Researcher: The target is a Cyanovirin-N domain-containing protein from sordariomyceta.

Target sequence: MHFNFPVVLTTLALATAATADRLIVNHYGFLSGNTYTGTFVTKYDSYIIGNVDGCHTNPGVPALNRLCMDFGKRRGHFTFNGQGKRCLKETSNDFAHCSDDFAWATCSKLYYDEVKCTW

Starting minibinder sequence: NNNEDVVYSEEDREAAFALAVRRARGMSEEEIRRILRERPEVKISESMLRRIFRLVEELRRKYGRFSMDMQEELRKRVKELLSQ

Predicted starting complex, target first:
Amino acid sequence: MHFNFPVVLTTLALATAATADRLIVNHYGFLSGNTYTGTFVTKYDSYIIGNVDGCHTNPGVPALNRLCMDFGKRRGHFTFNGQGKRCLKETSNDFAHCSDDFAWATCSKLYYDEVKCTW
Amino acid sequence: NNNEDVVYSEEDREAAFALAVRRARGMSEEEIRRILRERPEVKISESMLRRIFRLVEELRRKYGRFSMDMQEELRKRVKELLSQ
Repeated sequence: MHFNFPVVLTTLALATAATADRLIVNHYGFLSGNTYTGTFVTKYDSYIIGNVDGCHTNPGVPALNRLCMDFGKRRGHFTFNGQGKRCLKETSNDFAHCSDDFAWATCSKLYYDEVKCTW
Repeated sequence: NNNEDVVYSEEDREAAFALAVRRARGMSEEEIRRILRERPEVKISESMLRRIFRLVEELRRKYGRFSMDMQEELRKRVKELLSQ
């Protein structure tokens, strides 16, 4: 969270504050591979996205042009229309026990928070 | 044990990986054996189970704590064990 507090004389450009978005990911792990489904969280609403593994164009979040996730590197990036690249990094992992005893799956809830891009 | 003589079903293979991950997350060997007793359709040999436990201990030392990196390496290594 970034604030500018030069309150004597402010330009319009100095009044803007960054809004941190996040992606909450349900991960199911199998020997054959992984499934990743996500919920994209903005300050206005939360949007269920189905498959979030890899890159997706227009994934069903208003004005979100592209979402790309690399879960092996625990990072991702996204672009809203008219904006530059914004980045996501895994900040926590809740290794929940799966309740479905009829499938051999491992379950995790992964939290990806917006960070300054360094990739 | 001769790994070339053992053929694991798809369910056996998935169970082996899931139990390896549970062991890596901290589930005891005894609890894993109890789960297998409750699932007699899963055929994992005692020698394979011990190899999985040794693999988990190796990866715990490498990674320190459970992570997605550890899980991905565990997937690769369990596939290798089950294919031998």

Modeller: All structures and binding outcomes here are predictions from a modelled interface, not measurements.

Researcher: What does Phe17Ile/Ala18Ser/Met68Arg do to the starting binder?

Modeller: Computed binding goes down sharply. In the parent sequence, Phe17 and Ala18 on helix 1 meet the target's Phe30, Leu31 and Trp104, while Met68 on helix 4 touches its His27. The variant has no reliable placement, so its contacts are unknown. Shrinking one nonpolar side chain and making the others polar or charged may weaken the packing.

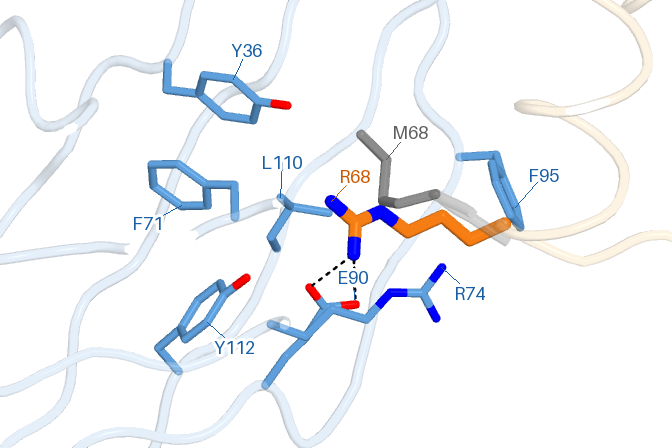
Met68Arg is shown with the old side chain gray, the new one orange, and target residues including Tyr36, Phe71 and Leu110 blue. In every panel, a dashed line is a polar contact in that particular model; the text follows the consensus of the predictions, so the two can differ.

Researcher: How about Phe17Trp/Arg22Met, both on helix 1?

Modeller: That is a predicted loss. Trp17 still covers target Phe30 and Leu31 and adds backbone hydrogen bonds, and Met22 reaches target Phe95. However, the binder's Glu11 and Lys79 lose hydrogen bonds, and its Met68 leaves target His27. The local gains may come at the expense of the wider fit.

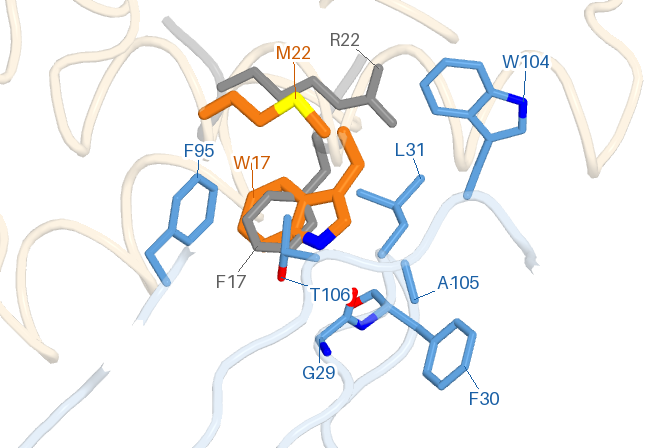
Phe17Trp/Arg22Met is shown with target residues including Phe30, Leu31 and Phe95.

Researcher: And Ala15Met/Lys79Phe?

Modeller: The variant is less likely to bind, by the model. Met15 touches target Trp104 as alanine does. On helix 4, Phe79 stays against target Leu31 but cannot donate lysine's hydrogen bond to its backbone. The binder also loses Glu11's hydrogen bond and Leu19's contact with target Trp104, so either replacement could be responsible.

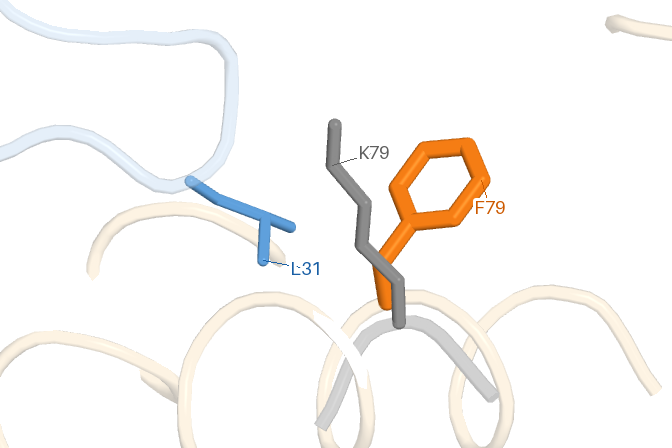
Lys79Phe is shown beside target Leu31.

Researcher: What happens with Phe17Met/Arg75Met?

Modeller: There is a large predicted loss, with no dependable bound structure. The parent's Arg75, on helix 4, hydrogen-bonds to the target's Asn34 and the backbone of its Phe30 and Gly33. Methionine has no side-chain donors to do that, a plausible cause, though the binder also gives up the Phe17 ring beside target Phe30 and Leu31.

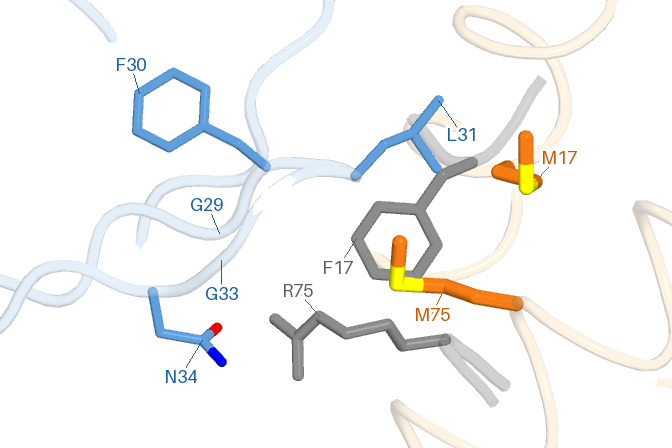
Phe17Met/Arg75Met is shown with target Gly29, Phe30, Leu31, Gly33 and Asn34.

Researcher: What about Ala18Phe/Glu29Pro/Arg39His?

Modeller: Computed binding goes up, and this becomes the parent sequence. Where Ala18 touches only target Trp104, Phe18 also spans Ala105 and Thr106. In a binder loop, His39 stays against target Trp104 but drops arginine's hydrogen bond to the target's Asp101 backbone. Binder position 29 has no lasting contact either way. Phe18's broader coverage may outweigh the contacts lost here and along helix 1, although its effect is not isolated.

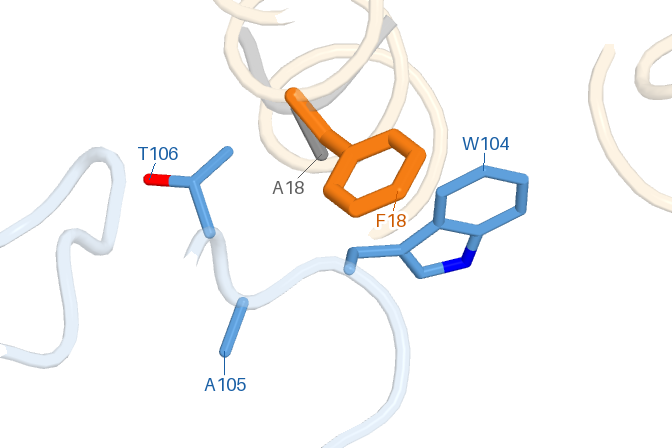
Ala18Phe is shown with target Trp104, Ala105 and Thr106.

Researcher: On that parent, what does Arg13His/Glu14Met do?

Modeller: Computed binding is essentially unchanged, so the parent sequence stays. Either residue at binder position 13 only grazes target Leu31. Met14 keeps glutamate's contact with target Trp104 and adds Leu31, while binder Lys79 stops resting against that leucine. Binder Arg25 gains hydrogen bonds, but these shifts bring no evident net benefit.

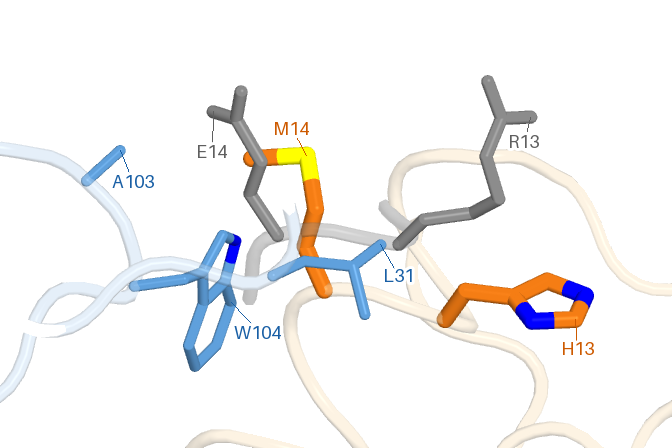
Arg13His/Glu14Met is shown with target Leu31, Ala103 and Trp104.

Researcher: How does Ala15Pro/Ile35Met/Arg75Glu fare?

Modeller: It is far less likely to bind, by the model, which cannot settle on a complex. The parent's Ala15 and Ile35 both touch target Trp104. Proline may distort helix 1, and Glu75 would offer a negative charge to the target backbone oxygens that accept arginine's hydrogen bonds.

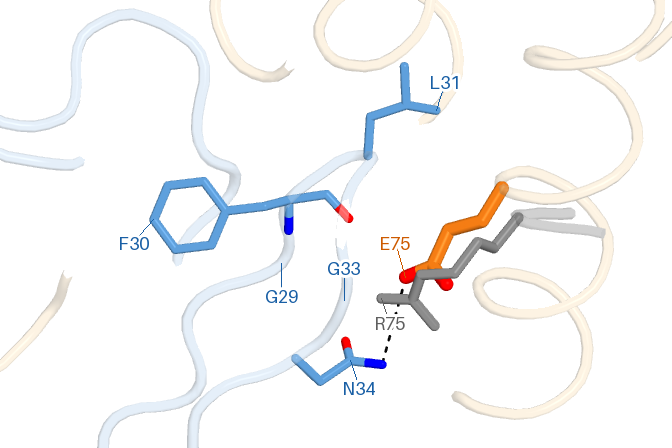
Arg75Glu is shown with target residues including Phe30, Leu31, Gly33 and Asn34.

Researcher: And Val21Met/Glu72Tyr?

Modeller: Computed binding goes down. Met21 keeps valine's contact with target Thr106, but Tyr72 loses glutamate's hydrogen bond to target Asn34 and finds no stable partner. Nearby, binder Arg75 loses its bond to the target's Gly33 backbone. Disturbing this polar cluster may cost more than binder Glu14 recovers through new contacts.

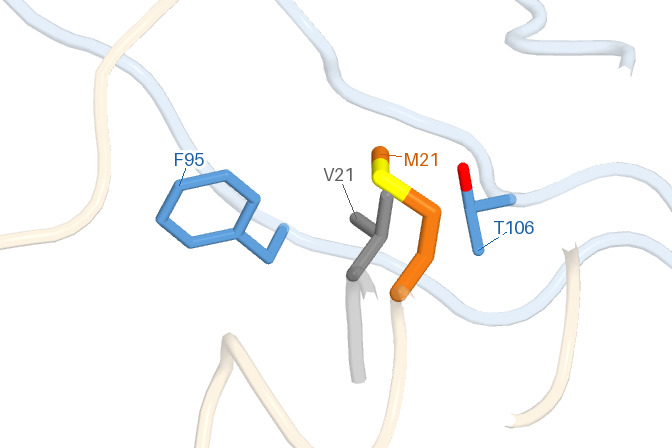
Val21Met is shown with target Phe95 and Thr106.

Researcher: What comes of Arg22His/Arg75Glu?

Modeller: The predicted loss is large, and the binder's position is too uncertain to assign contacts. In the parent, Arg22 lies against target Phe95, and Arg75 bonds to target Phe30, Leu31, Gly33 and Asn34. Removing Arg75 again accompanies a steep drop, which makes it the main suspect without clearing His22.

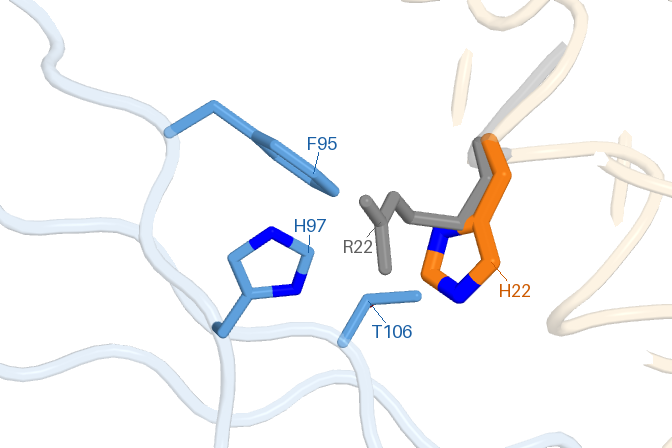
Arg22His is shown overlaid on the parent's pose, with target Phe95, His97 and Thr106.

Researcher: What about Arg61Lys/Glu72Asp?

Modeller: That gives a predicted gain, and both replacements enter the parent sequence. Position 61, on binder helix 3, has no persistent target contact before or after. Asp72 preserves the hydrogen bond to target Asn34 with a shorter side chain, and binder Arg25 gains bonds to target Asn93 and Ser108. The shorter acid may hold its partner with less loss of flexibility, but that is an inference.

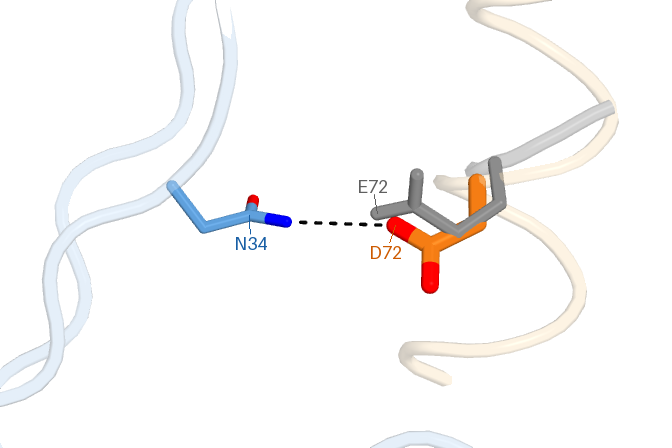
Glu72Asp is shown beside target Asn34.

Researcher: What does Phe17Met/Met68Lys/Gln71Arg do?

Modeller: Computed binding goes down steeply, and no trustworthy arrangement emerges. The parent's Met68 now nestles among target His27, Tyr36, Phe71 and Leu110, while its Gln71 only skims the surface. Lysine's charge probably suits that largely nonpolar patch poorly. Losing the Phe17 ring or adding a bulky Arg71 to the binder could also contribute.

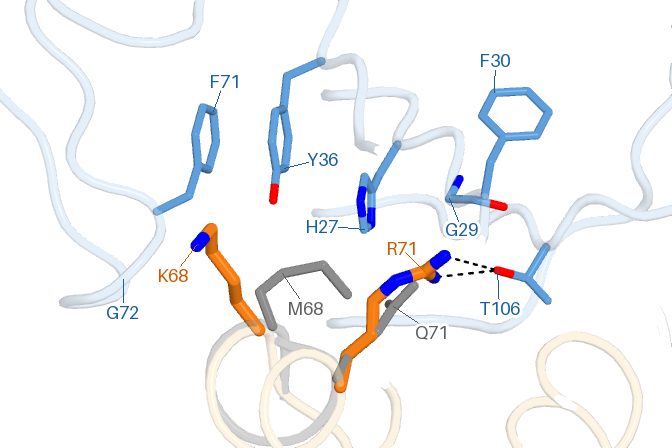
Met68Lys/Gln71Arg is shown with target residues including His27, Tyr36, Phe71 and Thr106.

Researcher: And Ala15Tyr/Asp69Lys?

Modeller: The model makes this variant much less likely to bind. Lys69 still touches target Gly72 but replaces aspartate's salt bridge to target Arg74 with a potentially repulsive charge. Tyr15 remains against target Trp104, yet the binder's Ile35 and His39 lose contact with that ring, and its Glu11 loses a hydrogen bond there. Tyrosine may crowd out neighbours that alanine leaves room for.

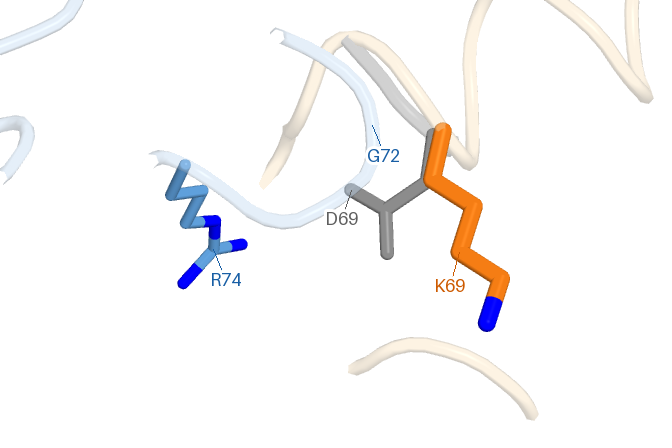
Asp69Lys is shown with target Gly72 and Arg74.

Researcher: How about Glu11Val/Val21Ile/Ser67Lys?

Modeller: It brings a large predicted loss. Val11 cannot make glutamate's hydrogen bond to target Trp104 and hardly reaches the ring. Ile21 retains target Thr106, and binder loop position 67 stays peripheral. The binder's Arg22 also leaves target Phe95, and its Arg25 loses bonds to target Asn93. Other binder residues reach Phe95, apparently without compensating.

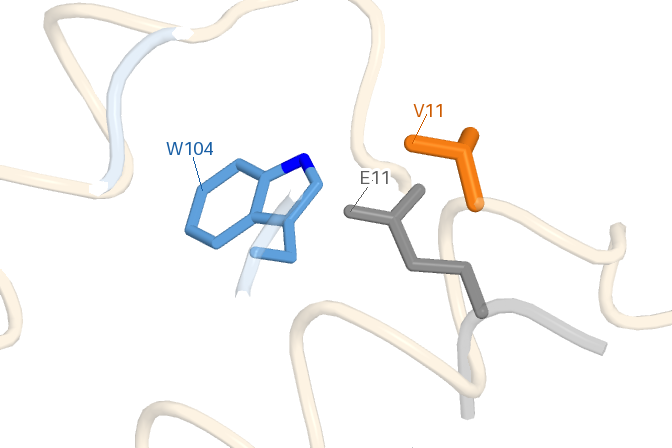
Glu11Val is shown beside target Trp104.

Researcher: What happens with Phe18His/Met68Trp?

Modeller: Computed binding goes down a long way, despite new hydrogen bonds. His18 bonds to the backbone of target Trp104 and Ala105 but loses phenylalanine's packing against Ala105. Trp68 bonds to the target's Phe71 backbone and reaches its Gly72, but loses methionine's contact with its Tyr36. Nonpolar fit may matter more here than extra hydrogen bonds, which must repay the cost of displacing water.

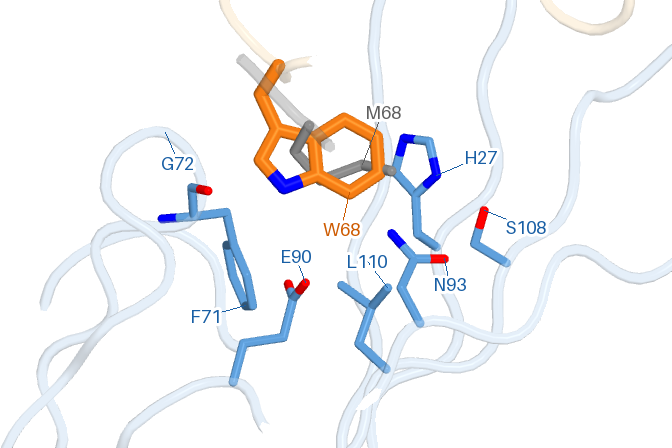
Met68Trp is shown with target residues including His27, Phe71, Gly72 and Leu110.

Researcher: And Asp69Glu/Lys76Arg, both on helix 4?

Modeller: This variant is more likely to bind, by the model, and becomes the parent sequence. Glu69 keeps the contact with target Gly72 but loses aspartate's salt bridge to target Arg74. Neither residue at binder position 76 engages the target consistently. The contacts do not explain the gain, though they suggest that the salt bridge is dispensable.

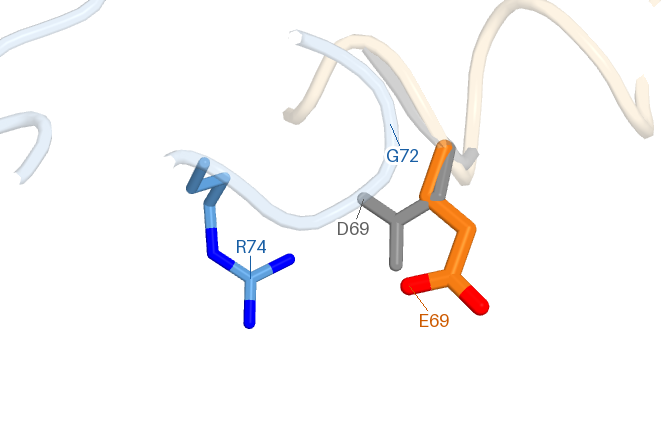
Asp69Glu is shown with target Gly72 and Arg74.

Researcher: How does Phe18Met/Glu69Asp/Arg75Gln compare?

Modeller: It shows a large predicted loss, even though Asp69 restores that salt bridge. Met18 misses target Ala105, which phenylalanine covers. Gln75 keeps a hydrogen bond to the target's Phe30 backbone but lacks arginine's bonds to its Leu31, Gly33 and Asn34. A shorter, neutral donor seems unable to replace that network, although the other replacements may share the blame.

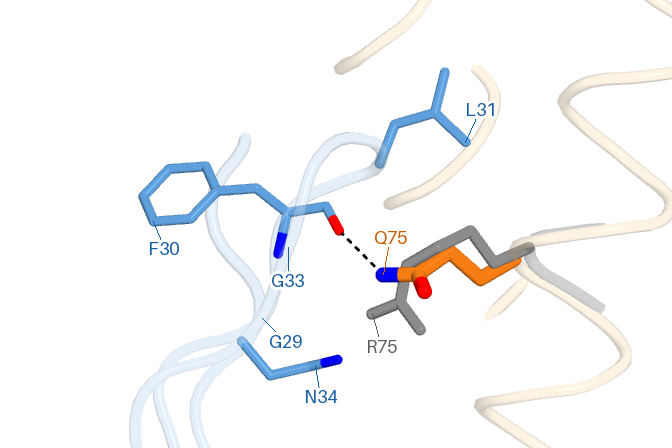
Arg75Gln is shown with target Gly29, Phe30, Leu31, Gly33 and Asn34.

Researcher: What about Val42Ile/Met68Phe/Glu69Leu?

Modeller: Computed binding goes down sharply. Each replacement keeps its target partners: Trp104 for Ile42, the patch around Tyr36 for Phe68, and Gly72 for Leu69. Those contacts do not explain the result. Elsewhere, binder Arg22 leaves target Phe95, and binder Arg25 trades its bonds to target Asn93 for the Cys107 backbone, so the new shapes may shift how the binder sits.

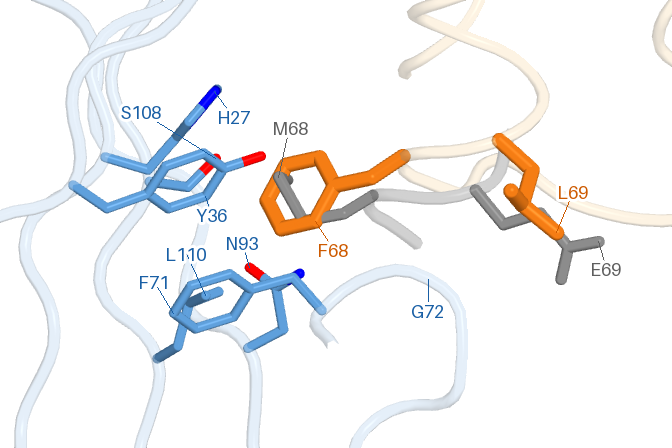
Met68Phe/Glu69Leu is shown with target residues including His27, Tyr36, Phe71 and Gly72.

Researcher: Which design is best overall?

Modeller: The one carrying Ala18Phe/Glu29Pro/Arg39His/Arg61Lys/Asp69Glu/Glu72Asp/Lys76Arg. It shows a large predicted gain over the start, and its interface is modelled with confidence.

Final sequence: NNNEDVVYSEEDREAAFFLAVRRARGMSPEEIRRILREHPEVKISESMLRRIFRLVEELRKKYGRFSMEMQDELRRRVKELLSQ

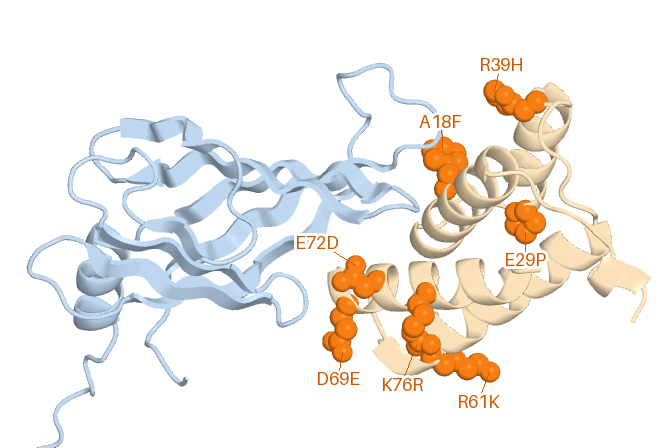
The final complex is shown with the target pale blue, the binder pale orange, and side chains that differ from the start as orange spheres.

Researcher: What does this target want from a binder?

Modeller: The replacements come in groups, so individual preferences are inferred. The predictions favor surrounding target Trp104 with a nonpolar aromatic ring at binder position 18, a small residue at 15 and a hydrogen-bonding Glu11, supported by Ile35, His39 and Val42.

Along the target's stretch from Phe30 to Asn34, they favor binder Arg75 most clearly, with its long reach and hydrogen-bond donors. Around it, the binder's Phe17 supplies nonpolar cover, Lys79 a backbone hydrogen bond, and Asp72 a short acidic partner for target Asn34.

Elsewhere they favor a flexible, nonpolar Met68 against target His27, Tyr36, Phe71 and Leu110, with glutamate next to it at binder position 69. They also favor keeping the binder's Arg22 and Arg25 against target Phe95, with Arg25 bonded to target Asn93 and Ser108.

On the binder, the predictions argue against replacing Arg75, Phe17 or Phe18, putting bulk or proline at 15, and putting a positive charge or aromatic ring at 68. They favor preserving the whole fit over adding a local contact that displaces others.